The target was an HD-GYP domain-containing protein from Bacillota.

Target sequence: MFADLERHLNNTAAYAEIIGEKLDFSHSSLYNLVLSARLHDIGKSILKESILLKPGSLTEEEWAEIKKHPEIGCRIVQAMPGLSPIAEYILYHHERWDGKGYPRGLKGEKIPLISRIISIADSFDAMTSNRIYRKAMSREEAIAEIKRNAGTQFDPALVEICQEILINKILI

Starting minibinder: MSKFEKTLKLLAKQVGFLIARLPKYGTEDFYKEATENAPEMYDVMKKALKKAVDDYDNGKHMSV

The two are predicted to dock like this:
């Protein structure tokens, strides 16, 4: 569990950094973006391991538990010196562009830009990583899936930028 | 090792990765806090994590 979570955080941060650099983020904005990506799923680390590792479909109650991780992560980060400025980016990293996300149902540009970037990077890593019960997609397949969800799950302007970057870059 | 201890180590690692990249981002205040006060930062992380775990175990809803 923790090794897979750590790998996911590291990969998501690497993807987010590339996107932020393409957007010409200032040093301080890039710092906040990368730190948010490195900590975005920290709230999962205190959830029941049995729920996180369950091989089958989750019940509604199990899903409700997993959906708490943005709020849990936000709470952890808020309490730490120097890290409170990124707490909202963690809180909102599962908001959807169409307003059907969680925890608040924020829509469009009400979602912080950093949270919108992390949402894409997070999904790209999830699709391109091997899982116990699912083979990873190719990068091309993952990009196609992200494009299909532009305007629903993802910010369509960011999707255009991400497809250019991810087509032309090899990530390490 | 307990879930608490594993989470604390993961938190410290993620902050540590960012410390290693500080010259790239130019964030002197964070660098000073992370390098000059690392033992105190660890204690603050430990206390913050304990509070979050206690709140979660008590069913308290977390919001900003």
């Amino acid at each position: 569990m923790f090794a897979d979570l750590e790998r996911h955080l590291n990969n998501t941060a690497a993807y987010a950094e590339i996107i932020g650099e393409k957007l010409d983020f200032s040093h301080s904005s890039l710092y906040n973006l990368v730190l948010s990506a490195r900590l975005h799923d920290i709230g999962k680390s205190i959830l029941k391991e049995s729920i996180l590792l369950k091989p089958g479909s989750l019940t509604e109650e199990e899903w409700a538990e997993i959906k708490k991780h943005p709020e849990i992560g936000c709470r952890i980060v808020q309490a730490m010196p120097g890290l409170s400025p990124i707490a909202e980016y963690i809180l909102y990293h599962h908001e959807r562009w169409d307003g059907k996300g969680y925890p608040r149902g924020l829509k469009g540009e009400k979602i912080p830009l950093i949270s919108r970037i992390i949402s894409i990077a997070d999904s790209f890593d999830a699709m391109t990583s091997n899982r116990i019960y699912r083979k990873a997609m190719s990068r091309e397949e993952a990009i196609a899936e992200i494009k299909r969800n532009a305007g629903t799950q993802f910010d369509p302007a960011l999707v255009e930028i991400c497809q250019e970057i991810l087509i032309n870059k090899i990530l390490i | 090792m307990s879930k608490f201890e594993k989470t604390l180590k993961l938190l410290a690692k993620q902050v540590g990765f960012l410390i290693a990249r500080l010259p790239k981002y130019g964030t002197e205040d964070f660098y000073k806090e992370a390098t000059e006060n690392a033992p105190e930062m660890y204690d603050v992380m430990k206390k913050a994590l304990k509070k979050a775990v206690d709140d979660y175990d008590n069913g308290k809803h977390m919001s900003v």

All structures and binding outcomes described here were computed, with no experimental measurements behind them.

Round 1 put alanine in place of Arg21, a residue in the binder's first helix that formed a salt bridge with the target's Glu17. The modelled interface was plausibly as stable as before. Ala21 made no lasting contact, and the binder's Lys24 also lost its bridge to target Glu21, which suggested that these charge pairs contributed little. The starting design remained the running best.

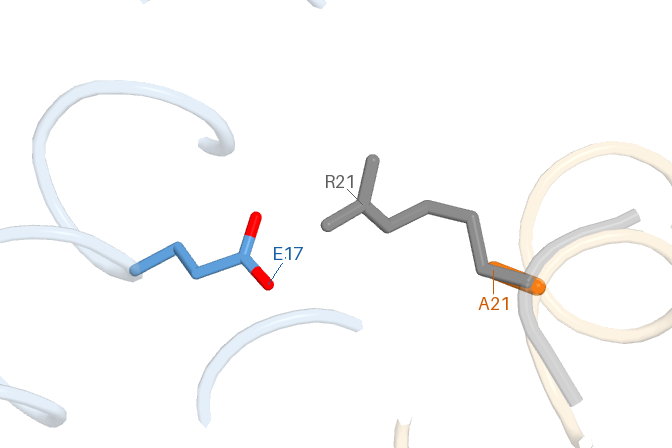
Alanine in place of Arg21 near target Glu17, with the old side chain gray, the new one orange and the target's residues blue. In every panel, a dashed line is a polar contact in that particular model; the text goes by what most predictions agree on, which may be fewer bonds.

Round 2 tried methionine in place of Leu10, which lay in the first helix against the target's Leu5, Glu6, Leu9 and Ile42. The predicted direction for binding was downward, and the mutation was dropped. The variant could not be placed reliably on the target. Perhaps the longer, more flexible methionine fitted this largely hydrophobic patch less well than a compact, branched side chain.

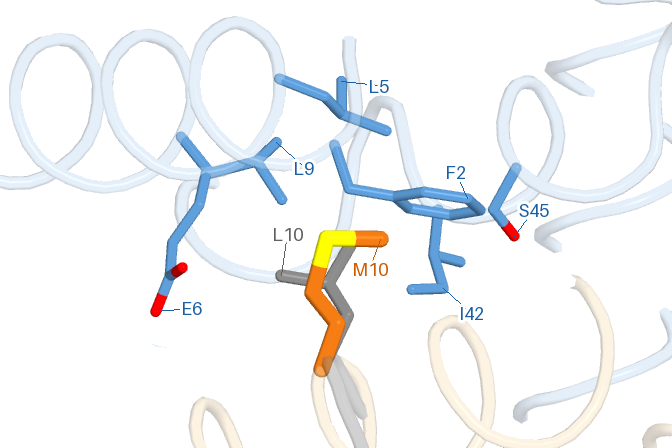
Methionine in place of Leu10, with target Phe2, Leu5, Glu6, Leu9, Ile42 and Ser45.

Round 3 introduced histidine in place of Lys13, the first-helix residue paired with the target's Glu6. Recognition of the target was expected to deteriorate with this mutation, so lysine stayed. No dependable binding arrangement emerged. Histidine is shorter and mostly uncharged at neutral pH, and probably could not sustain the salt bridge.

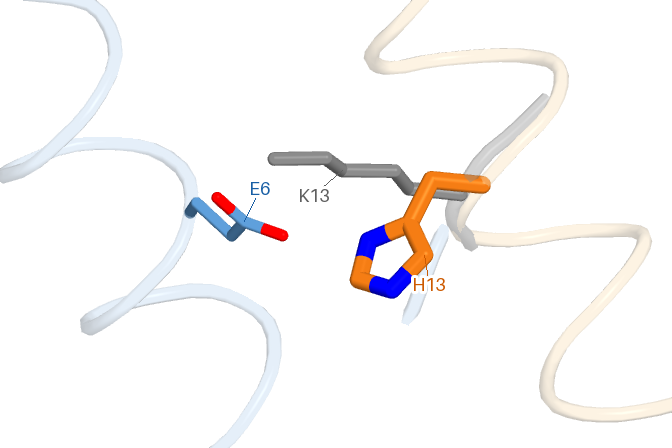
Histidine in place of Lys13, with target Glu6.

Round 4 put aspartate in place of His61, which sat in the binder's C-terminal loop and had no consistent partner on the target. In comparison to the running best, this binder showed a predicted gain in affinity, and the mutation was carried forward. Asp61 made a backbone hydrogen bond with target Arg75, and the binder's Val64 gained one with target Glu71. A negative charge near the arginine may have helped the loop settle against the target.

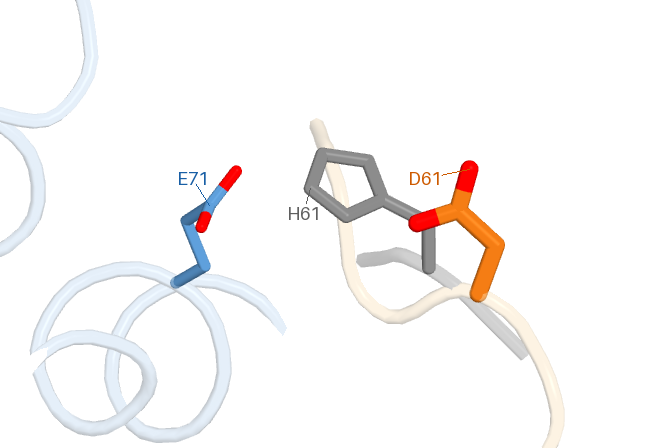
Aspartate in place of His61, with target Glu71.

Round 5 tested threonine in place of Lys24, a first-helix residue that formed salt bridges with the target's Glu17 and Glu21. The variant's computed affinity was roughly maintained, and the running best stood. Thr24 had no steady partner, and the binder's Thr7 lost a hydrogen bond to the backbone of target Ser45. As in round 1, these bridges seemed dispensable, perhaps because water competes well for such charges.

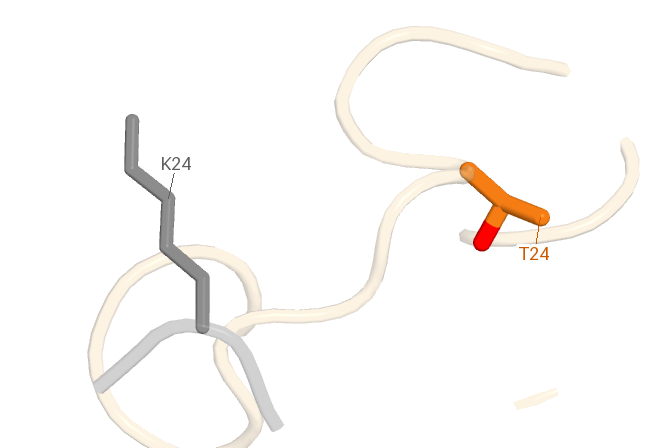
Threonine in place of Lys24, with the old binder superimposed on the new pose.

Round 6 placed arginine in place of Gly26, in the loop between the binder's helices, where the glycine only grazed target His27. The predicted interface was about as stable as before, and glycine was retained. Arginine likewise only brushed His27, apparently finding little use for its length. Elsewhere, binder Lys13 gained packing against target Glu6, while binder Arg21, Leu22 and Tyr56 each lost an interaction.

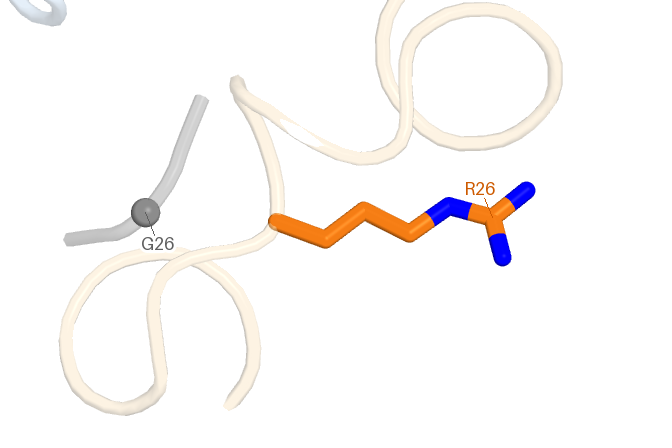
Arginine in place of Gly26, with the old binder superimposed on the new pose.

Round 7 combined isoleucine in place of Lys6, leucine in place of Phe30 and histidine in place of Leu49. In the first helix, Lys6 had rested on target Phe2. In the second, Phe30 had met target Tyr31, and Leu49 had skimmed target Ile46 and Ile76. Predicted binding moved sharply downward, and all three mutations were discarded. The complex had no trustworthy pose. A polar histidine beside two isoleucines could have been costly, but no mutation was tested alone to settle the blame.

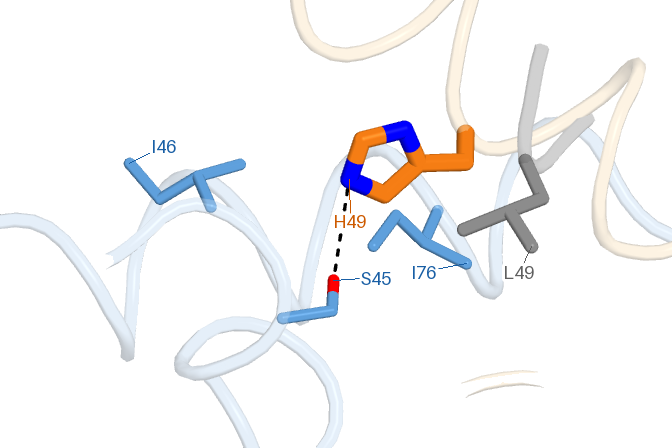
Histidine in place of Leu49, with target Ser45, Ile46 and Ile76.

Round 8 tried histidine in place of Val64, the binder's last residue, which nestled against the target's Glu71, Cys74 and Leu91 and made a backbone hydrogen bond with Glu71. With this change, recognition was predicted to deteriorate, and valine was kept. His64 hydrogen-bonded to target Arg75, but the binder's Asp61, Met62 and Ser63 all lost their backbone bonds to that arginine, and binder Lys51 came close to its like charge. The small hydrophobic valine probably anchored the whole loop.

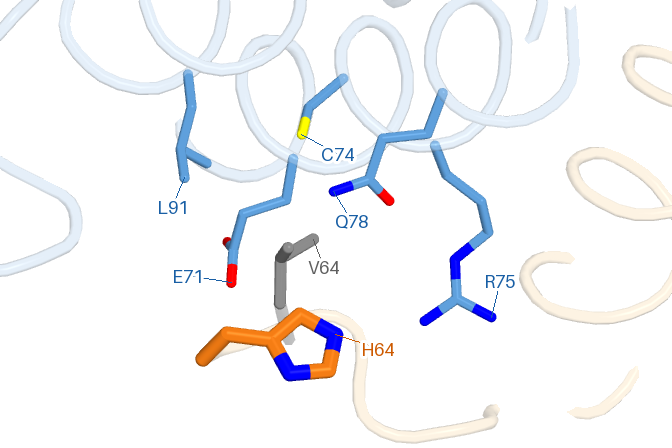
Histidine in place of Val64, with target Glu71, Cys74, Arg75, Gln78 and Leu91.

Round 9 put phenylalanine in place of Leu11, a first-helix residue that touched target Ile42. Compared with the running best, the binder showed a gain in modelled affinity, and the mutation was adopted. The ring kept the contact with Ile42 and also reached the target's Leu5, Leu9, Leu39 and Asp41. Fuller coverage of this mostly hydrophobic surface likely outweighed the packing that the binder's neighbouring Leu10 gave up.

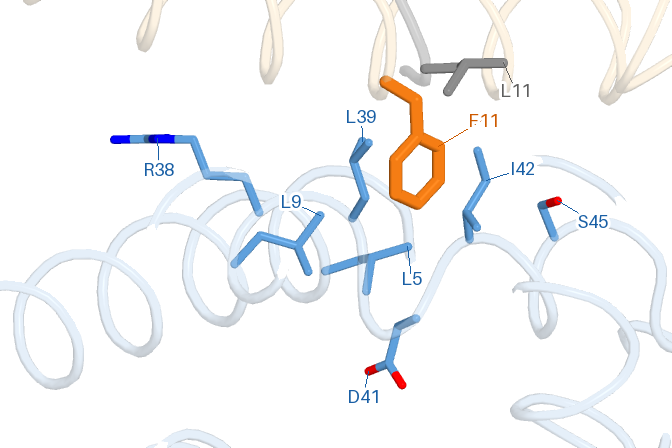
Phenylalanine in place of Leu11, with target Leu5, Leu9, Leu39, Asp41 and Ile42 among the residues drawn.

Round 10 introduced tyrosine in place of Met41, in the second helix, where methionine lightly touched the target's Met80 and Leu83. The variant's predicted affinity decreased, and it was set aside. Tyr41 pressed against target Leu83, while the binder's Phe11 lost contact with target Leu5 and Asp41. The rigid ring may have nudged the binder enough to loosen the fit of its other helix.

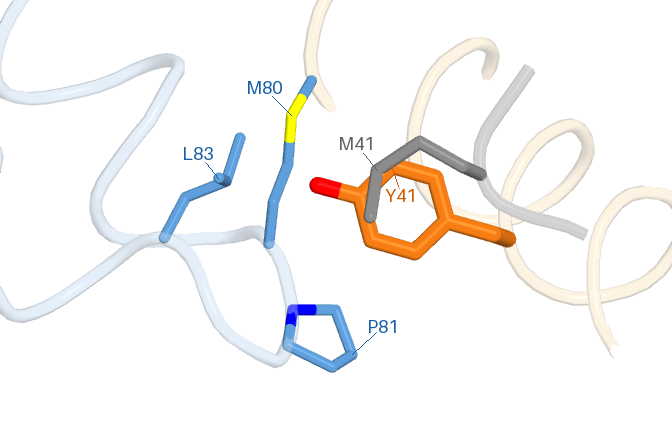
Tyrosine in place of Met41, with target Met80, Pro81 and Leu83.

Round 11 tested tyrosine in place of Gln14, which lay midway along the first helix, against target Leu9 and Arg38, and hydrogen-bonded to target Asn10 and Arg38. The interface was predicted to be far less stable, so glutamine stayed. The variant's position on the target was left uncertain. A bulky ring probably could neither fit the space nor replace an amide that both donates and accepts hydrogen bonds.

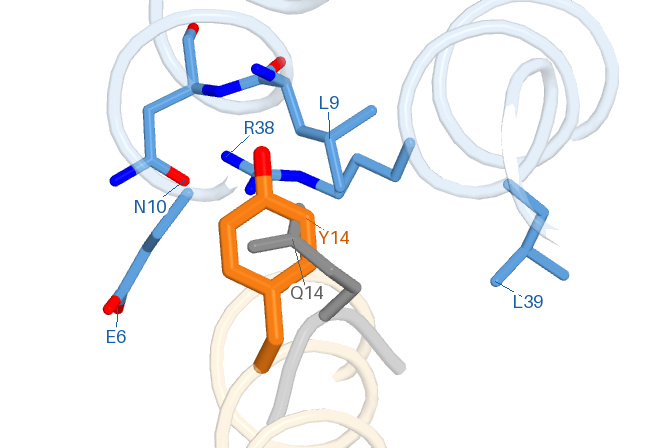
Tyrosine in place of Gln14, overlaid on the earlier design's pose, with target Glu6, Leu9, Asn10, Arg38 and Leu39.

Round 12 put isoleucine in place of Leu10, whose partners from the first helix were now the target's Leu5 and Glu6. Computed binding showed no clear movement either way, and leucine remained. Ile10 leaned on target Phe2 and Leu5. Together with round 2, this suggested a preference for branched aliphatic side chains, although methionine had been tried in a different background.

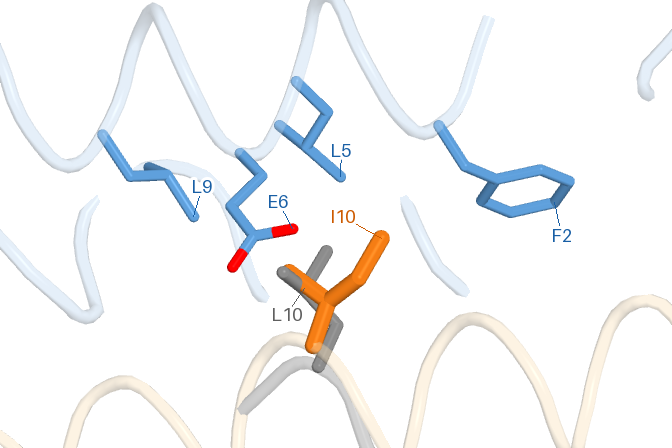
Isoleucine in place of Leu10, with target Phe2, Leu5, Glu6 and Leu9.

Round 13 tried valine in place of Ser63, a residue of the C-terminal loop with a backbone hydrogen bond to target Arg75. Recognition was expected to suffer if this mutation were made, and it was not kept. Val63 bonded to target Gln78 instead, and the binder's Val64 lost its hold on target Glu71. Valine restricts the shapes a backbone can take, so it may have shifted the loop out of alignment.

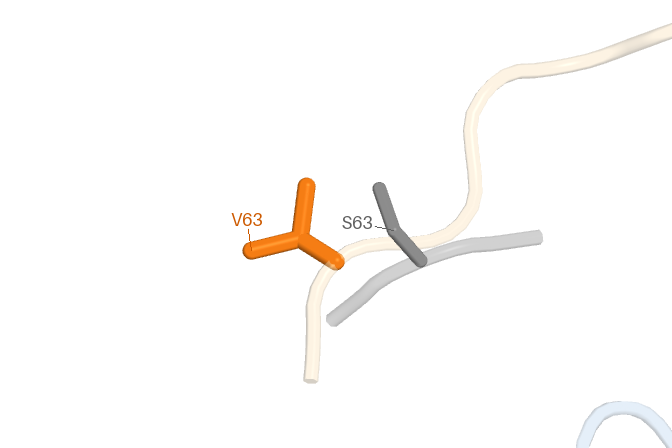
Valine in place of Ser63, with the old binder superimposed on the new pose.

Round 14 brought together tryptophan in place of Phe17, isoleucine in place of Tyr56 and asparagine in place of Ser63. Phe17, in the first helix, had lain against target Arg38. Tyr56, in the second, had contacted target Ile46, Leu47 and Ile72 and hydrogen-bonded to target Glu65, while Ser63 had its backbone bond to target Arg75. Relative to the running best, this binder showed a large loss of predicted affinity and was rejected.

Trp17 still met target Arg38, but Ile56 traded the tyrosine's partners for target Arg75, and Asn63 made no stable contact. The binder's Asp61 and Val64 also lost backbone bonds. Removing the tyrosine and disturbing the loop were both plausible causes, which this round could not separate.

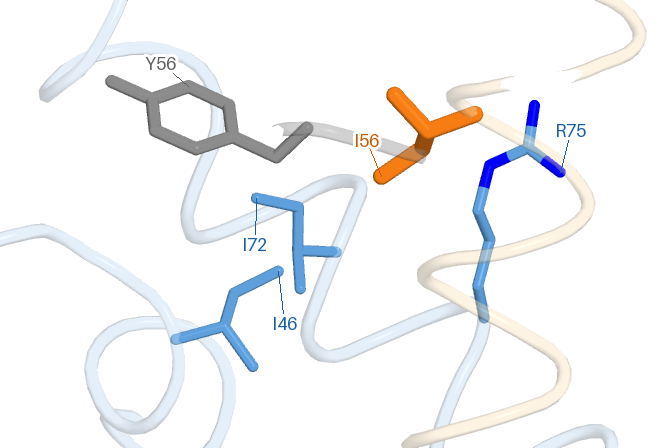
Isoleucine in place of Tyr56, with target Ile46, Ile72 and Arg75 and the old binder superimposed on the new pose.

Round 15 put tyrosine in place of Leu18, a first-helix residue resting on the target's Tyr31, Val34 and Leu35. The variant's modelled affinity was essentially maintained, leaving the running best unchanged. Tyr18 still touched target Tyr31 and Leu35, and the binder's Met41 settled onto target Met80. The site seemed to accommodate a larger side chain without rewarding it.

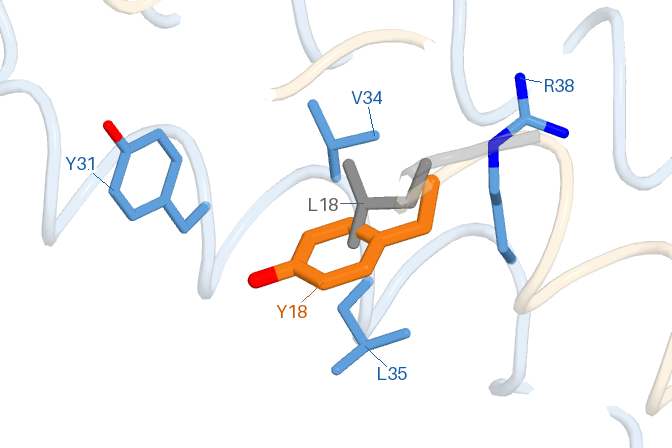
Tyrosine in place of Leu18, with target Tyr31, Val34, Leu35 and Arg38.

Round 16 combined leucine in place of Phe11, leucine in place of Thr27 and glutamine in place of Phe30. Phe11 had reached from the first helix to the target's Leu5, Leu9, Leu39, Asp41 and Ile42. Neither Thr27, in the connecting loop, nor Phe30, in the second helix, had a persistent target contact at this stage. The resulting interface was plausibly more stable in the prediction, and all three mutations entered the running best.

Leu11 retained only target Ile42, but the binder's Leu10 recovered its packing with target Leu9 and Ile42. Leu27 met target Tyr31, and Gln30 had no steady partner. Because phenylalanine alone had been favored at position 11, the other two mutations may have more than offset its reversal, though neither could be credited individually.

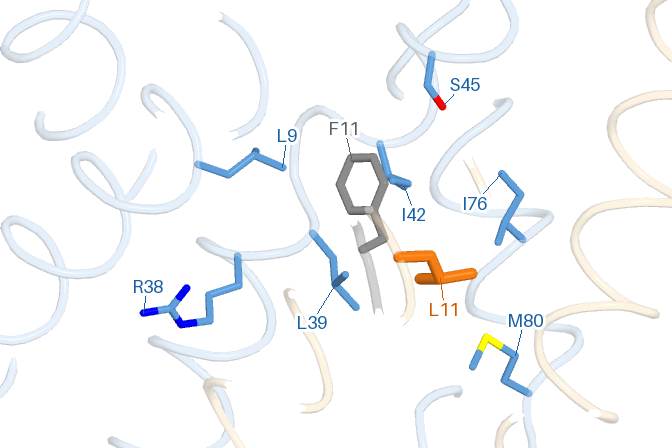
Leucine in place of Phe11, with target Leu9, Arg38, Leu39, Ile42, Ser45, Ile76 and Met80.

Round 17 tested glycine in place of Leu18, the first-helix residue still lying against target Tyr31, Val34 and Leu35. The predicted direction for binding was upward, and the mutation was kept. Gly18 made only glancing contact with target Tyr31, Leu35 and Arg38, while the binder's Leu27 and Leu49 lost their packing with target Tyr31 and Ile46, respectively. These contacts did not explain the gain, particularly as glycine usually destabilizes a helix.

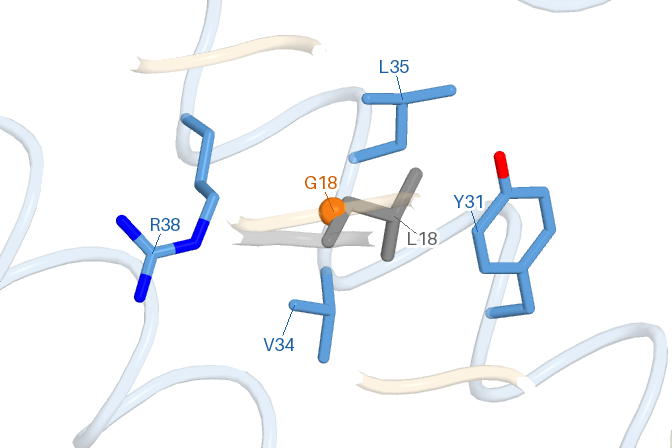
Glycine in place of Leu18, with target Tyr31, Val34, Leu35 and Arg38.

The round 17 design was the best overall, with a confidently modelled interface and far better predicted binding than the start. It carried glycine in place of Leu18, leucine in place of Thr27, glutamine in place of Phe30 and aspartate in place of His61.

Final minibinder: MSKFEKTLKLLAKQVGFGIARLPKYGLEDQYKEATENAPEMYDVMKKALKKAVDDYDNGKDMSV

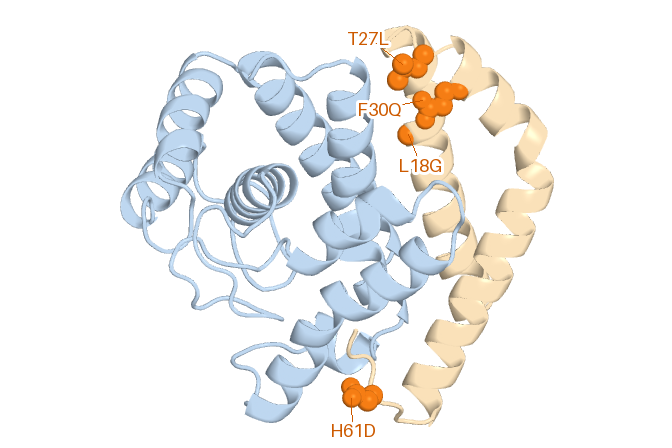
The whole final complex, with the target pale blue, the binder pale orange and the side chains that differ from the start as orange spheres.

Along the binder's first helix, the predictions favored a branched hydrophobic residue at position 10 beside target Leu5, lysine at 13 to pair with target Glu6, and glutamine at 14 to bond with target Asn10 and Arg38. Position 11 suited a hydrophobic side chain against target Ile42: phenylalanine won the direct comparison, although the best design carried leucine. Position 18 needed no bulk, and the charges at 21 and 24 could each be spared. Leucine at 27 and glutamine at 30 were supported only as part of a combination.

In the second helix, the favored designs kept Met41, Val44 and Met45 near target Met80, and Tyr56 against target Ile46, Leu47 and Ile72, with a hydrogen bond to target Glu65. The C-terminal loop did best with aspartate at 61, serine at 63 and valine at 64, forming backbone hydrogen bonds with target Arg75 and Glu71. The predictions argued against methionine at binder position 10, histidine at 13, tyrosine at 14 or 41, and mutations that loosened this loop from the target.